The binder covers a helical face of a STAS domain-containing protein from Ruegeria, together with the loop that follows it and the strand at the start of the chain. Glycine and alanine leave parts of this face flat, with polar and acidic side chains around them.

Target sequence: MEINVIQHDGYAQLVVTGRIDSSTAPQFEGALIGQLDGATTSTLVDMTAVDFVSSAGLRVFLMGAKKVKGTAAQMILCAMNDNIRNVFKMSGFDRILSIADSLEDGVGQVSS

The binder is a nanobody (VHH), starting from this sequence: EVQLVESGGGQVETGGSLRLSCQASGSTFSIRYMAWFRQRPGKEREFVATITASGDGATYGSSVKGRFTISRDNAKSTVYLQMNSLKPEDTAVYYCYAGLNDGSSWGQGTQVTVSS

Computed backbone of the complex, before any changes:
């Protein structure tokens, strides 16, 4: 798993590559939750290159949602492939998390 | 409750190396992972590296991968960041971060300045 942070004017883009599974979830948690902790601008989680998300990975996203709750900052996930999108839908996480269909839609949401 | 103290920051020339240390104290049993973040002048804080509590898993930001190495000495409750091939873009305040069973902890930061 690889993580690239791109700082934009008004938001951060966190680009994740590879698998978010039980072996990588702790490292992903450190990167995502630390990025969100005390953030004054929103974070766009770019999942274009994410191949797999396990239940351990889903819990990290829930922790992220909790971290931003009640703050002015948002966490928005975007650009999931069909398999990942179905995992979130089947788990009900699409109703708890802010998800955009594309990178462009996600940018529009963190910029509003 | 966990306290984190960073050390090893300073000024170094382009191409040089520094080793940062972060010593944890207090309820260190509750640490699930440790990480380094940095804040460049005028920028938001950004991810640098993370390591599991056991020290057997590490992840790096793409801008530092291959140049920086995170490691852990569990006997001393200390995490290190070895920074090689330093560039002016690496100039930042470097923060140690710990994820706990309940909550998180930040260090106060250590300044790294890379001169051209």
């Amino acid at each position: 798993m690889e993580i690239n942070v791109i700082q934009h004017d008004g938001y951060a883009q966190l680009v994740v590559t590879g698998r978010i599974d039980s072996s990588t979830a702790p490292q992903f948690e450190g990167a995502l939750i630390g990025q969100l902790d005390g953030a004054t601008t929103s974070t766009l989680v770019d999942m274009t290159a994410v191949d797999f998300v396990s239940s351990a990975g889903l819990r990290v996203f829930l922790m992220g949602a909790k971290k931003v709750k009640g703050t002015a900052a948002q966490m928005i996930l975007c650009a999931m492939n069909d398999n990942i999108r179905n995992v979130f839908k089947m788990s009900g996480f699409d109703r708890i998390l802010s998800i955009a269909d594309s990178l462009e839609d996600g940018v529009g949401q963190v910029s509003s | 409750e966990v306290q984190l103290v960073e050390s090893g920051g300073g000024q170094v020339e382009t191409g040089g190396s520094l080793r940062l240390s972060c010593q944890a104290s207090g309820s260190t049993f509750s640490i699930r992972y440790m990480a380094w973040f940095r804040q460049r002048p005028g920028k938001e804080r950004e991810f640098v590296a993370t390591i599991t509590a056991s020290g057997d898993g590490a992840t790096y930001g793409s801008s530092v991968k291959g140049r920086f190495t995170i490691s852990r000495d569990n006997a001393k409750s200390t995490v290190y960041l070895q920074m090689n091939s330093l560039k002016p873009e690496d100039t930042a305040v470097y923060y140690c971060y710990a994820g706990l069973n309940d909550g998180s902890s930040w260090g106060q930061g250590t300044q790294v300045t890379v001169s051209s």

Numbering is sequential along each chain, not by an antibody scheme. All structures are predicted, and each outcome comes from comparing computed interfaces rather than from measurement. Each mutant is made from, and judged against, the best design so far, called the working design.

## S104Q

Problem: What does S104Q do in the binder's CDR3 loop?

Solution: Predicted binding is essentially unchanged. Ser104 hydrogen-bonds to target Asp37, whereas the longer glutamine only grazes target Asp37 and Lys67. That bond appears to contribute little, and the working design keeps serine.

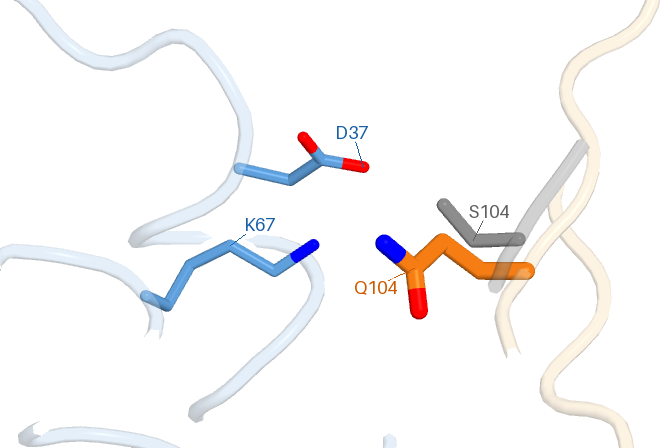
S104Q beside target Asp37 and Lys67, with the old side chain gray, the new one orange and target residues blue. Here and below, any dashes link polar atoms that lie close in one sampled model; the discussion ignores those that don't recur across predictions.

## Y97E

Problem: How does Y97E, also in CDR3, fare?

Solution: It scores below the working design. Tyr97 lies against target Gly34 and Asp37 and hydrogen-bonds to the latter, while glutamate merely brushes Gly30 and Gly34. Binder Ser104 and Trp106 also lose contacts with Asp37, which the added negative charge may repel.

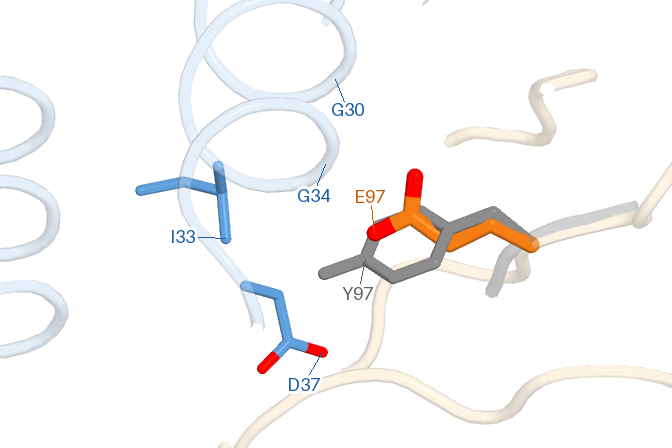
Y97E with target Gly30, Ile33, Gly34 and Asp37.

## R32S

Problem: What happens when R32S shortens a CDR1 side chain?

Solution: Predicted binding is reduced. Arg32 forms a salt bridge with target Glu29, but the small, neutral serine finds no lasting partner. Binder Phe37 also loses its packing against target Gln35.

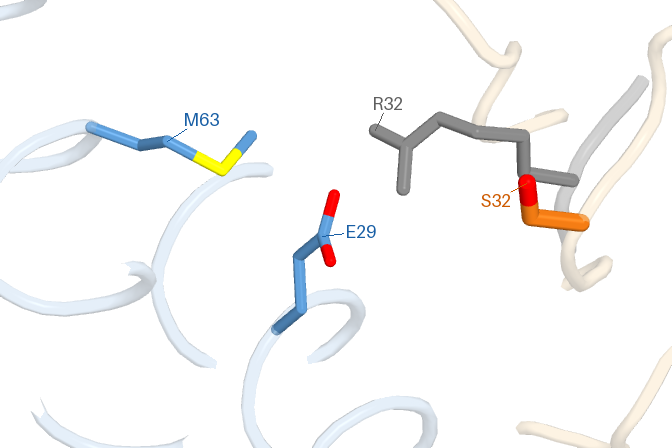
R32S with target Glu29 and Met63.

## R32Y

Problem: What about an aromatic ring there, with R32Y?

Solution: Predicted binding is much weaker. The mutant cannot be placed reliably on the target, plausibly because tyrosine adds a rigid ring and no charge to pair with target Glu29.

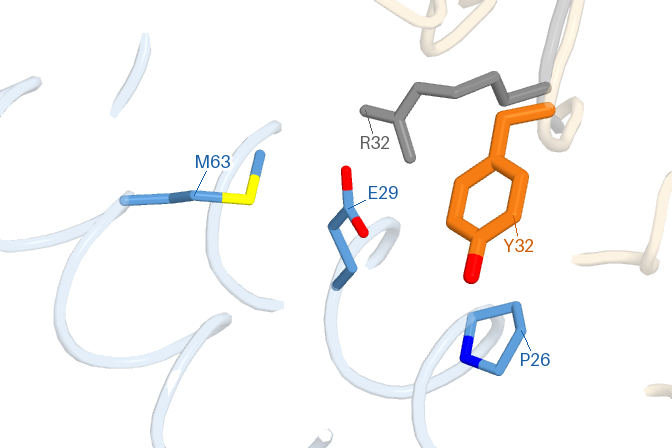
R32Y with target Pro26, Glu29 and Met63.

## Y33F+T50V

Problem: What comes of Y33F+T50V, which removes a hydroxyl from both CDR1 and CDR2?

Solution: Predicted binding is improved, and this becomes the working design. Like the residues they replace, Phe33 rests on target Glu29 and Gly30, and Val50 on target Gln27. Nonpolar groups of similar shape may be easier to bury against the helix, though neither substitution can be credited alone.

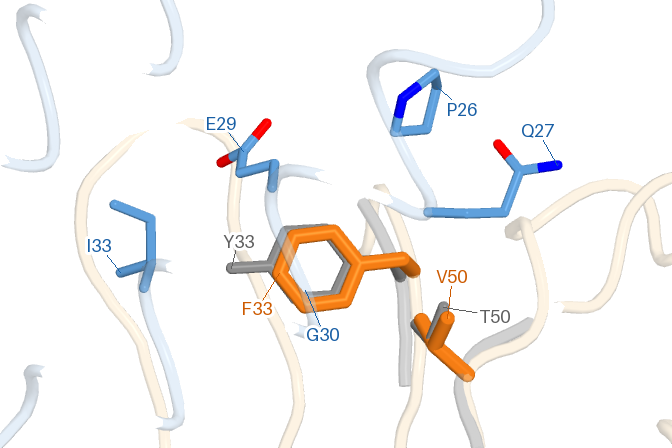
Y33F+T50V with target Pro26, Gln27, Glu29, Gly30 and Ile33.

## A58W+Y97H

Problem: How does A58W+Y97H, in CDR2 and CDR3, compare?

Solution: This mutant scores below the working design, although binder Glu44 gains a hydrogen bond to the backbone of target Thr40. Trp58, like alanine, hardly reaches target Gln27. His97 only skims target Gly30 and Gly34, so losing tyrosine's packing on Gly34 is a possible cause, but the two effects are not separated.

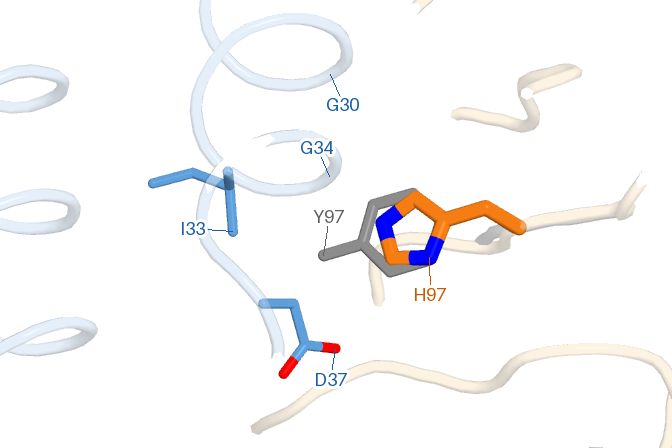
Y97H with target Gly30, Ile33, Gly34 and Asp37.

## R32K+T59Y

Problem: What is the effect of R32K+T59Y, in CDR1 and CDR2?

Solution: Predicted binding is sharply reduced. Arg32 pairs with target Glu29 and Thr59 sits against target Ile3 and Gln27, but the mutant has no dependable bound arrangement. Lysine may be too short despite its charge, tyrosine too bulky, or both.

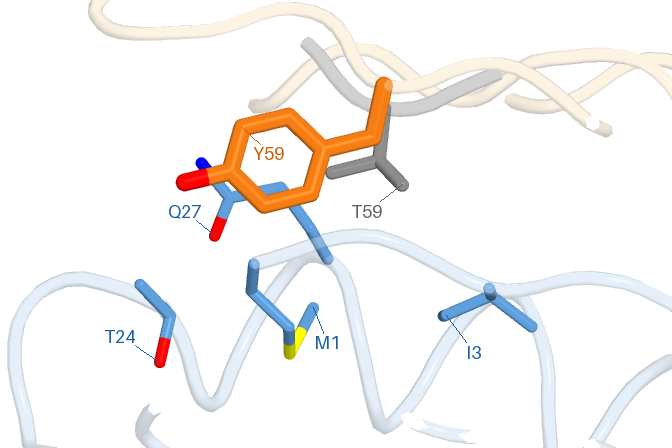
T59Y with target Met1, Ile3, Thr24 and Gln27.

## F33R

Problem: What does another CDR1 arginine, from F33R, do?

Solution: The mutant scores far below the working design, and its placement is uncertain. Phe33 covers target Glu29 and Gly30. Despite the nearby acid, the backbone exposed at glycine probably suits a flat ring better than a flexible, charged chain.

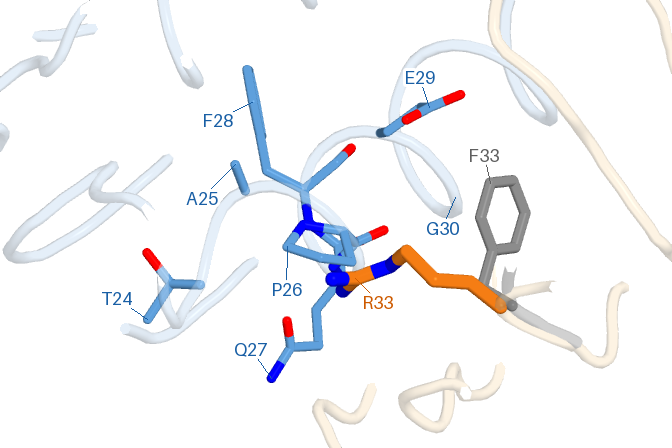
F33R laid onto the earlier design's pose, with target residues Thr24 through Gly30.

## T52Y+A58Y

Problem: How does CDR2 respond to T52Y+A58Y?

Solution: Predicted binding is far weaker. Thr52 contacts target Gln27 and Ala58 grazes it, but with both tyrosines no convincing complex emerges. Crowding against the helix is plausible, though either substitution could be responsible.

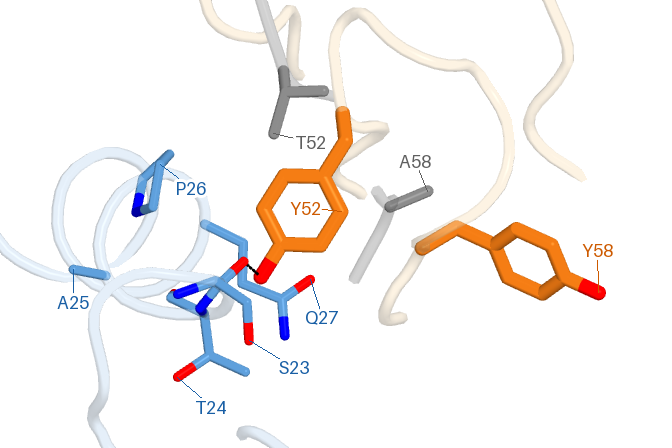
T52Y+A58Y with target residues Ser23 through Gln27.

## R32N

Problem: What follows when R32N puts an amide in CDR1?

Solution: Predicted binding is greatly reduced, and the binder's position becomes unclear. Asparagine can form hydrogen bonds, but lacks the reach and charge that arginine brings to target Glu29.

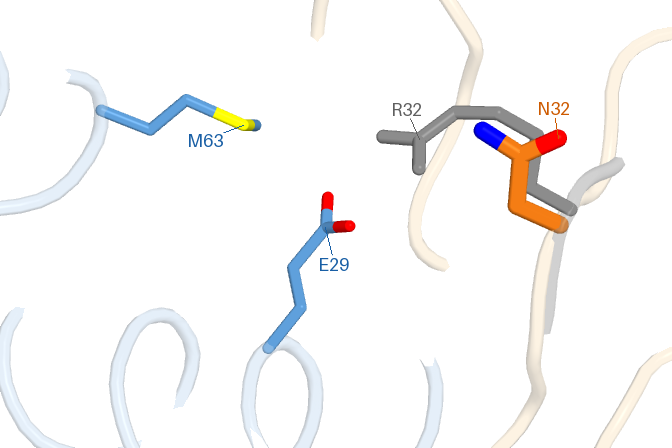
R32N with target Glu29 and Met63.

## R32M

Problem: How does a long, neutral side chain fare there, with R32M?

Solution: It scores far below the working design. The salt bridge to target Glu29 is gone, Met32 holds no stable contact, and binder Phe37 loses its packing on target Ala31. Length alone seems insufficient, though the contacts do not explain why serine costs less.

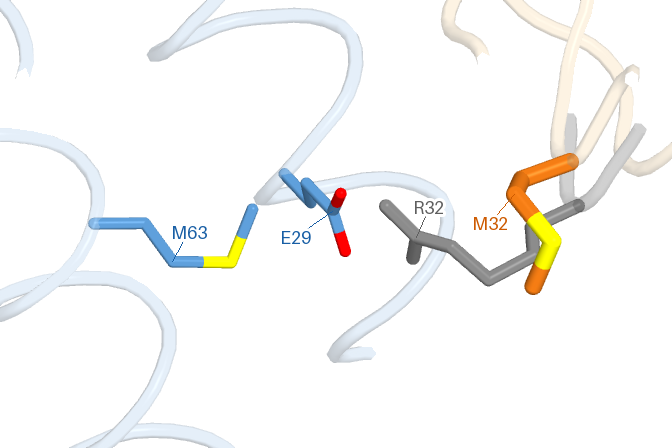
R32M with target Glu29 and Met63.

## T59P

Problem: What does T59P do in CDR2?

Solution: Predicted binding is weaker. Proline keeps threonine's contacts with target Ile3 and Gln27, and binder Thr52 gains one with target Pro26, so contacts do not account for the decline. Proline's constrained backbone and missing amide hydrogen may disturb the binder locally.

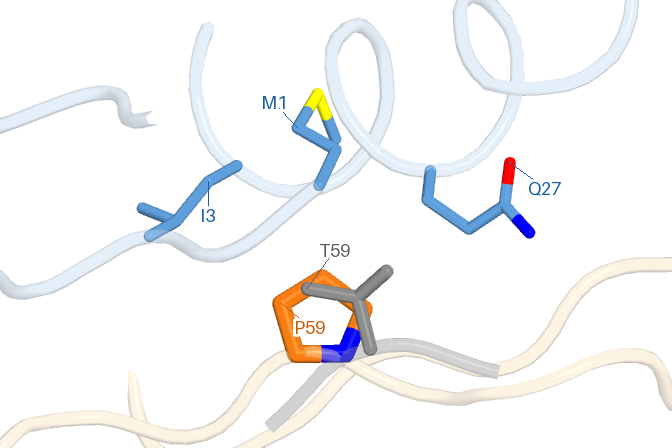
T59P with target Met1, Ile3 and Gln27.

## T59M

Problem: What does T59M do at the same position?

Solution: Predicted binding is stronger, making this the working design. Met59 retains target Ile3 and Gln27 and also reaches Met1, suggesting that a flexible, nonpolar chain suits this patch. Elsewhere, binder Phe47 trades packing on target Ile3 for a backbone hydrogen bond to Gln35. Binder Tyr97 regains packing and a hydrogen bond with target Asp37, while binder Trp106 loses its bond there.

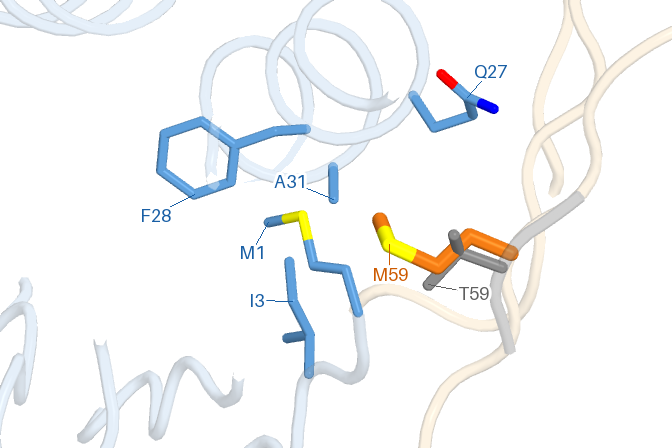
T59M with target Met1, Ile3, Gln27, Phe28 and Ala31.

## R32N alongside Met59

Problem: How does R32N fare now that the binder carries Met59?

Solution: Again, predicted binding is much weaker, with no reliable placement. The added packing apparently cannot replace the salt bridge to target Glu29.

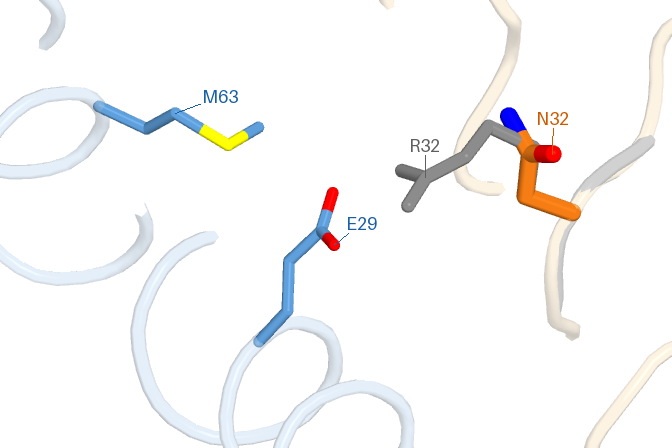
R32N laid onto the earlier design's pose, with target Glu29 and Met63.

## R32N+G57S

Problem: What happens when a CDR2 substitution joins it, in R32N+G57S?

Solution: The pair scores far below the working design and yields no trustworthy complex. Gly57 only brushes target Gln27, and serine there brings no evident rescue. Losing Arg32's pairing with target Glu29 is probably explanation enough, given R32N alone.

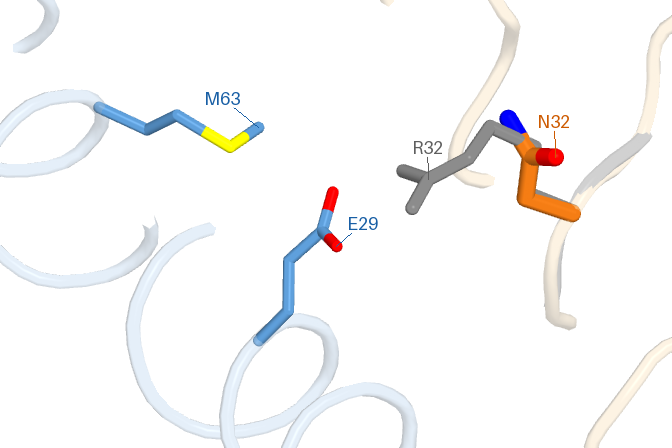
R32N overlaid on the earlier design's pose, beside target Glu29 and Met63.

## V50L

Problem: What difference does the extra carbon of V50L make in CDR2?

Solution: Predicted binding is severely reduced. Val50 fits against target Gln27, whereas the leucine mutant cannot be positioned with confidence. The space may admit only a compact side chain.

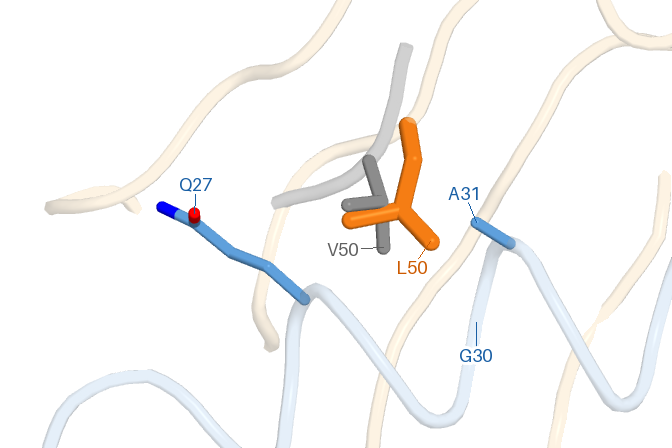
V50L with target Gln27, Gly30 and Ala31.

## A58I

Problem: What results from enlarging a CDR2 side chain with A58I?

Solution: The mutant scores above the working design and replaces it. Ile58, like alanine, scarcely meets target Gln27, so its own contacts do not explain the gain. Binder Thr52 now rests against target Pro26, which may reflect a shift in the loop.

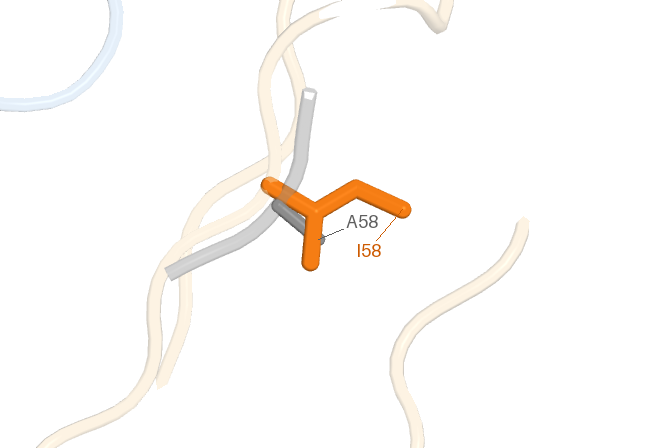
Close-up of A58I.

## What the target wants

The best design carries Y33F+T50V+A58I+T59M. Its predicted binding is far stronger than the starting design's, and its interface is modelled with confidence.

Final sequence: EVQLVESGGGQVETGGSLRLSCQASGSTFSIRFMAWFRQRPGKEREFVAVITASGDGIMYGSSVKGRFTISRDNAKSTVYLQMNSLKPEDTAVYYCYAGLNDGSSWGQGTQVTVSS

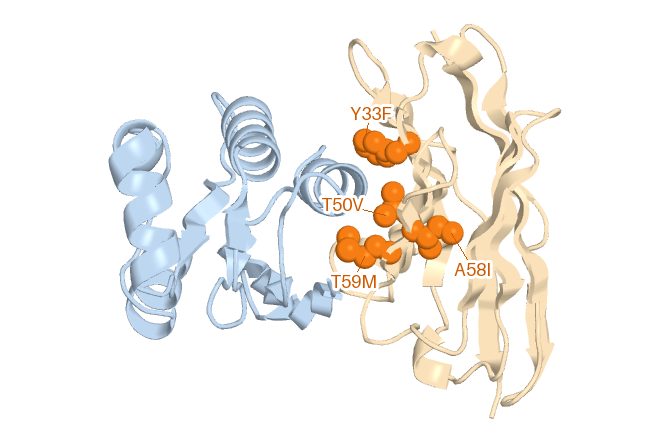
The final complex, with the target pale blue, the binder pale orange and side chains that differ from the start as orange spheres.

The predictions most consistently favor arginine at binder position 32, paired with target Glu29. Along the helix, they favor Phe33 and compact Val50 together, with Tyr97 over target Gly34 and Asp37. In CDR2, they prefer flexible, nonpolar Met59 against target Met1 and Ile3, and isoleucine over alanine at 58. Binder framework residues, including Phe37, Glu44 and Phe47, complete the interface but are never varied, while position 104 tolerates glutamine.

The predictions disfavor replacing Arg32, or introducing arginine at 33, leucine at 50, proline at 59 or glutamate at 97. Aromatic rings at 52, 58 and 59 also warrant caution, although they appear only in double mutants.